Fitting a nanobody to a CarD-like domain

A histidine, next to a loop tyrosine and close to a strand of hydrophobic side chains, marked the site we are going to look at. It belonged to our target, a CarD-like/TRCF RNAP-interacting domain-containing protein from the FCB group of bacteria. Every structure and binding effect here was computed, and nothing was measured.

The target sequence was: MINDRVVHPYHGAGVITDICMKDISGVMVECVVIKLSGGRAGILLPANSVGESGLRKVSSKKDIDSAMKMLATEGEELPKDWRRRIDVLKERVNSGDPLIIATAIRDVLARSSMTKMNPSEKRVLNEAVIAFAGELSLVRDIALEEAKKLIHKKVQGKKKTS

The starting nanobody was: QVQLQESGGGLVQAGGSLRLSCAASGSSLSNYNVGWYRQAPGKEREFVAGIPTDGILIYADSVKGRFTISRDNAKNTVYLQMNSLKPEDTAVYYCAVAPGAGLSWALLSPDNYDYWGQGTQVTVSS

The two are predicted to dock like this:
Amino acid sequence: MINDRVVHPYHGAGVITDICMKDISGVMVECVVIKLSGGRAGILLPANSVGESGLRKVSSKKDIDSAMKMLATEGEELPKDWRRRIDVLKERVNSGDPLIIATAIRDVLARSSMTKMNPSEKRVLNEAVIAFAGELSLVRDIALEEAKKLIHKKVQGKKKTS
Amino acid sequence: QVQLQESGGGLVQAGGSLRLSCAASGSSLSNYNVGWYRQAPGKEREFVAGIPTDGILIYADSVKGRFTISRDNAKNTVYLQMNSLKPEDTAVYYCAVAPGAGLSWALLSPDNYDYWGQGTQVTVSS
């Protein structure tokens, strides 16, 4: 529906702004138009693909708050092999689930305090932060950059263990 | 390991149309997200349109409604149909590819693309 706030698992969070007919290679296709959060770009999703696209409405405030809390929990170990580590992180980011994405952010940053991130890890972390911040920004009605700042602030808190 | 060749640029009057092509060799484009970028003199490269592996269409707001991106996997080619051209559209147009499942807004940055074409000049006269 127009004005619905939605999340695509691979392209991020946005708002449905239009439903239109688009000429694609000589064929008129009905498309849903989604304006991506924080960007100056939109996506066109064929209407007949919506049900299988993984598109969902944004999470409730309660569920987003739970995902924010997950960021502050104790980090879990990631695979030692960097290629396996990237695969695991990408799978979590592509789940589209803010709770799972929060674990990716938490675990990468926990590891980075002990071991320097390689370029691939930096890219996946940025993907995770943007995906999470995009949805957070829509749920809390705040700017994308403000949402990114909140995420980093939340992760920096750590409990002392004994 | 993919090589990209743009074509279809040229000089056109304002309000006119051009169709750009990005032909690939060395690998199938079906496995890549494909984006079109442009660079005007003295400016940074900017995103124009993209077609990720999942077939969703992505357009910059400045070209929405005027430009159409499409993919022909049988010809290993991506097209950019540019209608209602304006002098502001004057630039060198580049195609680029990146692996992955899709493109988020942050992944539309030129830094996230692994392979680039040589570019084709588009000049729109008033």
């Amino acid at each position: 529906m127009i004005n619905d706030r939605v999340v695509h698992p691979y392209h991020g969070a946005g708002v449905i702004t239009d439903i239109c007919m688009k000429d694609i290679s000589g064929v008129m296709v009905e498309c849903v138009v989604i304006k991506l959060s924080g960007g100056r770009a939109g996506i066109l999703l064929p209407a007949n693909s919506v049900g299988e696209s993984g598109l969902r409405k944004v999470s409730s405030k309660k569920d987003i708050d739970s995902a924010m809390k997950m960021l502050a929990t104790e980090g879990e170990e990631l695979p030692k092999d960097w290629r396996r580590r990237i695969d695991v992180l990408k799978e979590r980011v592509n789940s589209g689930d803010p709770l799972i994405i929060a674990t990716a952010i938490r675990d990468v940053l926990a590891r980075s305090s002990m071991t320097k991130m390689n370029p691939s890890e930096k890219r996946v972390l940025n993907e995770a932060v943007i995906a999470f911040a995009g949805e957070l920004s829509l749920v809390r009605d705040i700017a994308l950059e403000e949402a990114k700042k909140l995420i980093h602030k939340k992760v920096q808190g750590k409990k002392k263990t004994s | 390991q993919v090589q990209l060749q743009e074509s279809g640029g040229g000089l056109v009057q304002a309000g006119g149309s051009l169709r750009l092509s990005c032909a690939a060799s060395g690998s199938s484009l079906s496995n890549y997200n494909v984006g079109w970028y442009r660079q005007a003199p003295g400016k940074e490269r900017e995103f124009v349109a993209g077609i990720p592996t999942d077939g969703i269409l992505i357009y910059a707001d400045s070209v929405k409604g005027r430009f159409t991106i499409s993919r022909d996997n049988a010809k290993n080619t991506v097209y950019l149909q540019m209608n209602s051209l304006k002098p502001e559209d004057t630039a060198v147009y580049y195609c680029a590819v990146a692996p992955g499942a899709g493109l988020s807004w942050a992944l539309l940055s030129p830094d996230n693309y692994d392979y680039w074409g040589q570019g084709t000049q588009v000049t729109v006269s008033s």

Numbering ran sequentially along each chain, with no antibody scheme. The binder's CDR2 lay along a target strand, with Leu57 and Tyr59 making backbone hydrogen bonds to the target's Leu44 and Gly42. Framework Asp61 formed a salt bridge with the target's Lys35, while CDR2 and CDR3 converged on that histidine, His11. All replacements were in the binder, and each step was compared with the best design so far, which we will call the reference.

Step one was N112E, in CDR3, where the asparagine only grazed the target's Arg123. The variant was predicted to bind about as strongly, and the reference stood. The glutamate did form a salt bridge with Arg123, but exposed charges are already well served by water, so pairing them may have gained little.

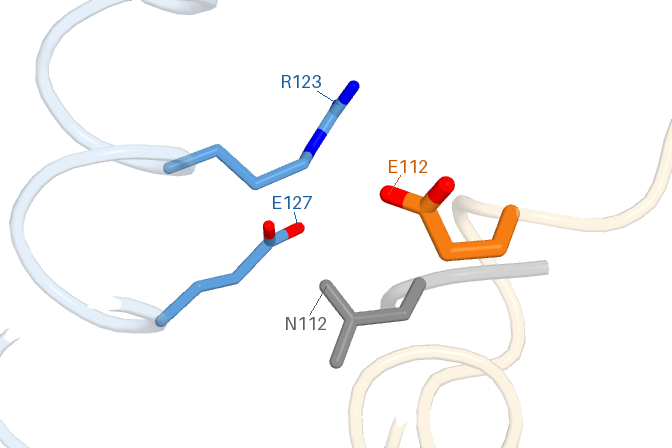
N112E near the target's Arg123 and Glu127, with the old side chain gray, the new one orange and target residues blue. Throughout, dashed lines are the polar contacts of just the one model drawn; a bond that most other predictions lack is treated as absent in the text.

Step two combined I56Y, I58E and A101S. In CDR2, Ile56 had rested against the target's His8, His11, Ile43 and Leu45, and Ile58 against Ile43; in CDR3, Ala101 had touched Tyr10. Relative to the reference, the predicted interaction was weaker. The variant could not be placed reliably. Extra bulk or a charge on this hydrophobic patch might have been responsible, but the effects could not be separated.

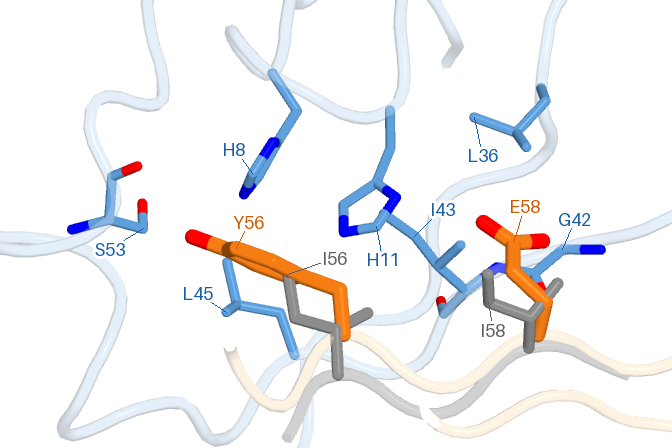
I56Y and I58E laid onto the earlier pose, near the target's His8, His11, Ile43 and Leu45.

Step three brought D54V, L103F and L108M. Asp54 in CDR2 had hydrogen-bonded to the target's His11, as had the backbone of Leu103 in CDR3, while Leu108 brushed Ala41. The variant's predicted affinity decreased. No dependable pose emerged. Valine cannot make aspartate's side-chain hydrogen bond, which offered one possible explanation among the three changes.

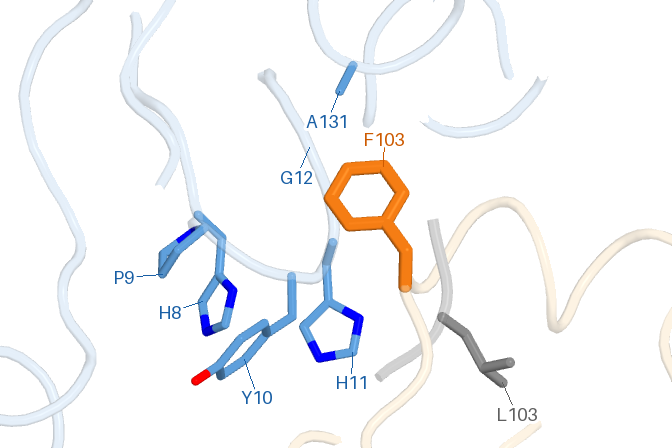
L103F laid onto the earlier pose, near the target's Tyr10 and His11.

Step four paired L57M with Y59G. Besides their backbone bonds, Leu57 had leaned on the target's Ile24 and Tyr59 on Leu44. The variant showed essentially unchanged binding in the model and was set aside. Both backbone bonds survived, and Met57 touched Ile24 and Leu44, perhaps covering for the missing ring, although Ala101 lost its contact with Tyr10. The strand pairing apparently did not require these exact side chains.

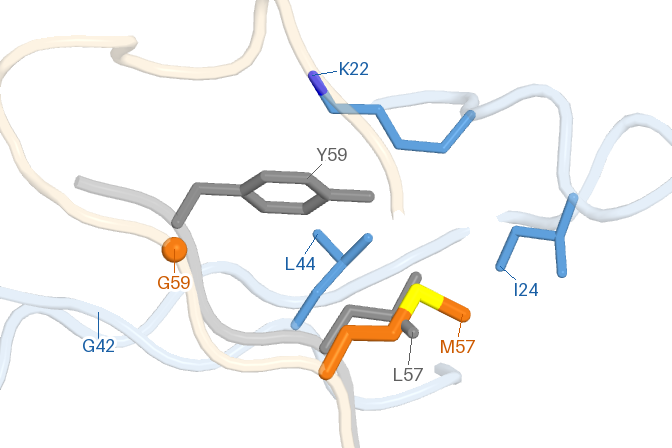
L57M and Y59G beside the target's Ile24, Gly42 and Leu44.

Step five tried Y59R, G102R and L107Y. Tyr59 had engaged the target's Gly42 and Leu44; in CDR3, Gly102 had skimmed Tyr10 and His11, and Leu107 had no lasting contact. The variant was predicted to bind less strongly. Its position on the target was uncertain. Two new positive charges, on a surface carrying lysines and arginines, may have been unwelcome, as may bulk in place of glycine.

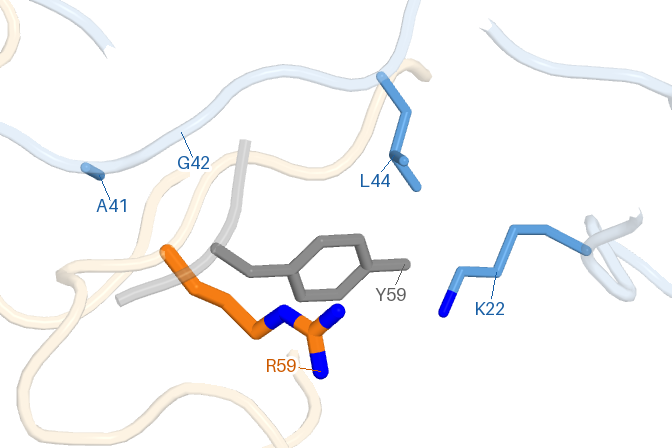
Y59R near the target's Lys22, Gly42 and Leu44.

Step six made I58P, S104G and N112G. Ile58 had lain against the target's Ile43 and CDR3's Ser104 against His11, with Asn112 just reaching Arg123. Relative to the reference, these made the modelled interaction weaker. No trustworthy arrangement was found. Proline could have distorted the paired strand, and the glycines could have loosened CDR3.

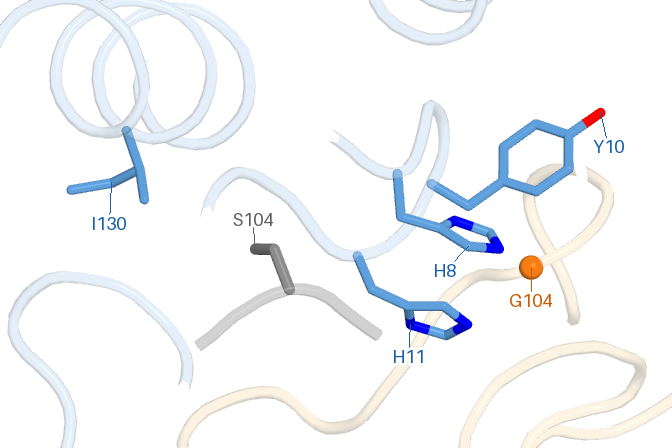
S104G laid onto the earlier pose, near the target's Tyr10 and His11.

Step seven introduced A101H and L103E, where Ala101 had contacted the target's Tyr10 and the Leu103 backbone had bonded to His11. Predicted affinity was roughly maintained, so the reference stayed. His101 only grazed Tyr10, and Glu103 made faint contact with Tyr10, His11, Asn94 and Glu127. That looser contacts cost so little suggested this stretch had not been contributing much.

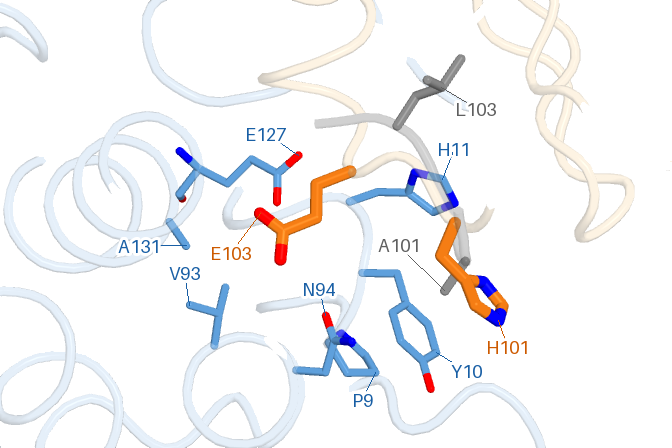
A101H and L103E near the target's Tyr10, His11, Asn94 and Glu127.

Step eight was I58T alone, at the residue resting on the target's Ile43. The variant showed reduced predicted binding. It had no reliable pose. Threonine keeps isoleucine's branching but is smaller and more polar, so the position seemed to need a hydrophobic partner for Ile43.

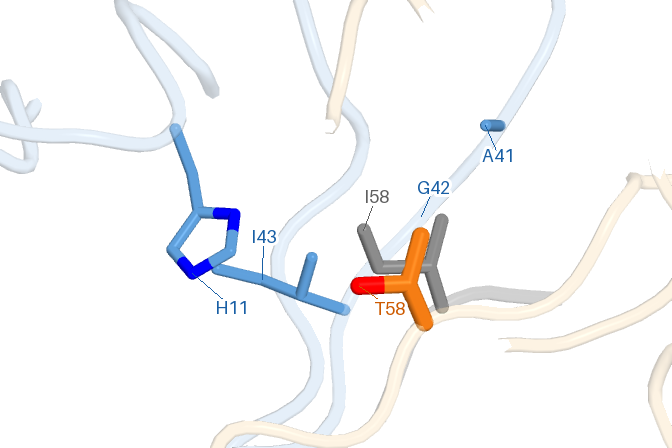
I58T beside the target's Gly42 and Ile43.

Step nine was I56V, removing one methyl group from the side chain that met the target's His8, His11, Ile43 and Leu45. The variant was predicted to bind more strongly, and it became the reference. Val56 kept steady contact only with His11. Fewer contacts did not themselves explain the gain; possibly the smaller residue let its neighbours settle more comfortably.

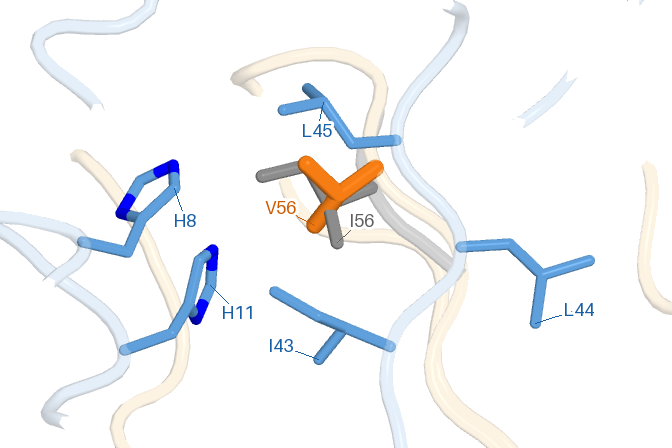
I56V among the target's His8, His11, Ile43 and Leu45.

Step ten joined P52G and L57T in CDR2. Pro52 had touched the target's His11, and Leu57 had touched Ile24 while bonding to Leu44. Relative to the reference, the computed interaction was much weaker. The complex could not be modelled with confidence. Losing proline's rigidity, leucine's hydrophobic reach, or both could have been the cause.

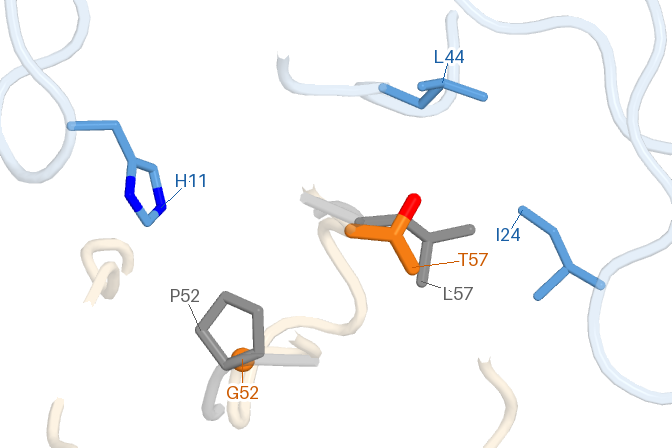
P52G and L57T laid onto the earlier pose, near the target's His11, Ile24 and Leu44.

Step eleven was V56F, replacing the valine that sat against the target's His11. The variant's predicted affinity decreased. Yet the ring reached the target's His8, His11, Ile43, Leu45 and Ser53. With valine ahead of both isoleucine and phenylalanine, the likely lesson was that this spot preferred a compact residue, however much more a large one touched.

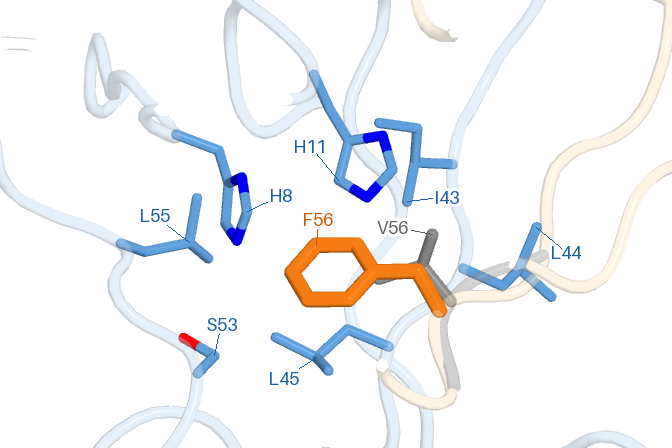
V56F among the target's His8, His11, Ile43, Leu45 and Ser53.

Step twelve was I58Q, again at the partner of the target's Ile43. The variant showed reduced binding in the prediction. Gln58 still lay against Ile43, so contact alone was evidently not enough. As with threonine, a polar group was probably a poor match for that hydrocarbon surface.

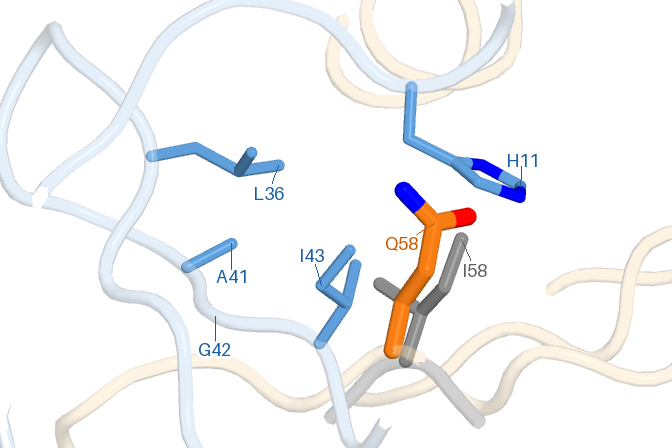
I58Q beside the target's Leu36 and Ile43.

Step thirteen combined N31T and W105N. Asn31, in CDR1, had no persistent target contact, and Trp105, in CDR3, rested on Ile130 in a target helix. The variant was expected to bind more strongly, and it took over as the reference. Thr31 stayed out of contact, and Asn105 still met Ile130. The large ring was apparently dispensable, but the contacts did not explain the gain or assign it to either replacement.

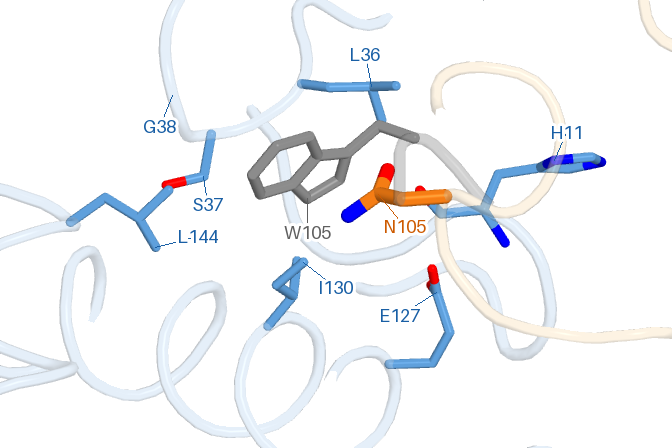
W105N near the target's Glu127 and Ile130.

Step fourteen made P99S, L103N and S104A, all in CDR3. In the current reference, Pro99 had no stable contact, Leu103 lay against the target's Glu127, and Ser104 shared a backbone hydrogen bond with Tyr10. Relative to that reference, the predicted interaction was much stronger, and all three were carried forward. Ser99 remained out of contact, Asn103 settled against Tyr10 and His11, and Ala104 rested on His11 and bonded to it through the backbone. The binder's Gly102 gained a backbone bond to Tyr10 and Leu108 met Arg40, while Asp61 let go of Arg40 and Leu57 of Ile24. The loop seemed to have reseated around Tyr10 and His11, though no single replacement could be credited.

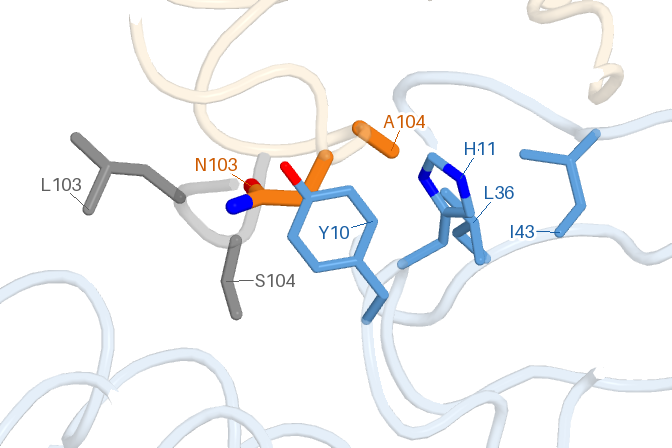
L103N and S104A near the target's Tyr10 and His11, with the old binder laid onto the new pose.

Step fifteen was P52L, at a proline that by then only brushed the target's His11. The variant's predicted affinity fell sharply. Leu52 pressed against His11 and Asp61 regained Arg40, but the Gly102 bond to Tyr10 and the Leu108 contact with Arg40 disappeared. Proline may have held a shape that let both loops fit, which would also agree with the earlier glycine variant.

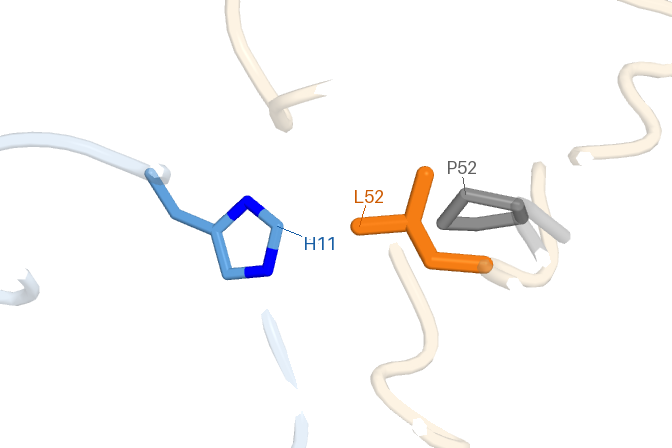
P52L beside the target's His11.

The best design was therefore the one from step fourteen, carrying N31T, I56V, P99S, L103N, S104A and W105N. It had a confidently modelled interface and was predicted to bind far better than the start.

Its sequence was: QVQLQESGGGLVQAGGSLRLSCAASGSSLSTYNVGWYRQAPGKEREFVAGIPTDGVLIYADSVKGRFTISRDNAKNTVYLQMNSLKPEDTAVYYCAVASGAGNANALLSPDNYDYWGQGTQVTVSS

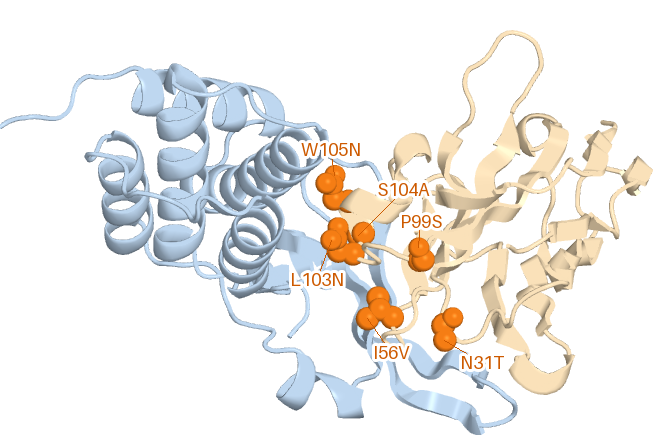
The final complex, with the target pale blue, the binder pale orange and side chains that differ from the start as orange spheres.

So what did this target want? The predictions favored a binder that surrounded His11, with Asp54 hydrogen-bonding to it, a compact valine at 56 and proline kept at 52. They favored backbone pairing from binder positions 57 and 59 to the target's Leu44 and Gly42, with hydrophobic Ile58 against Ile43 between them, and the Asp61 salt bridge to Lys35 remained in the best design. In CDR3, they favored, as a set, the small residues Gly102, Asn103 and Ala104 against the target's Tyr10 and His11, with Asn105 on Ile130 and Leu108 on Arg40 and Ala41. They went against polar residues at 58, an aromatic ring at 56 and replacing Pro52, and gave no clear reward for an extra salt bridge at the rim.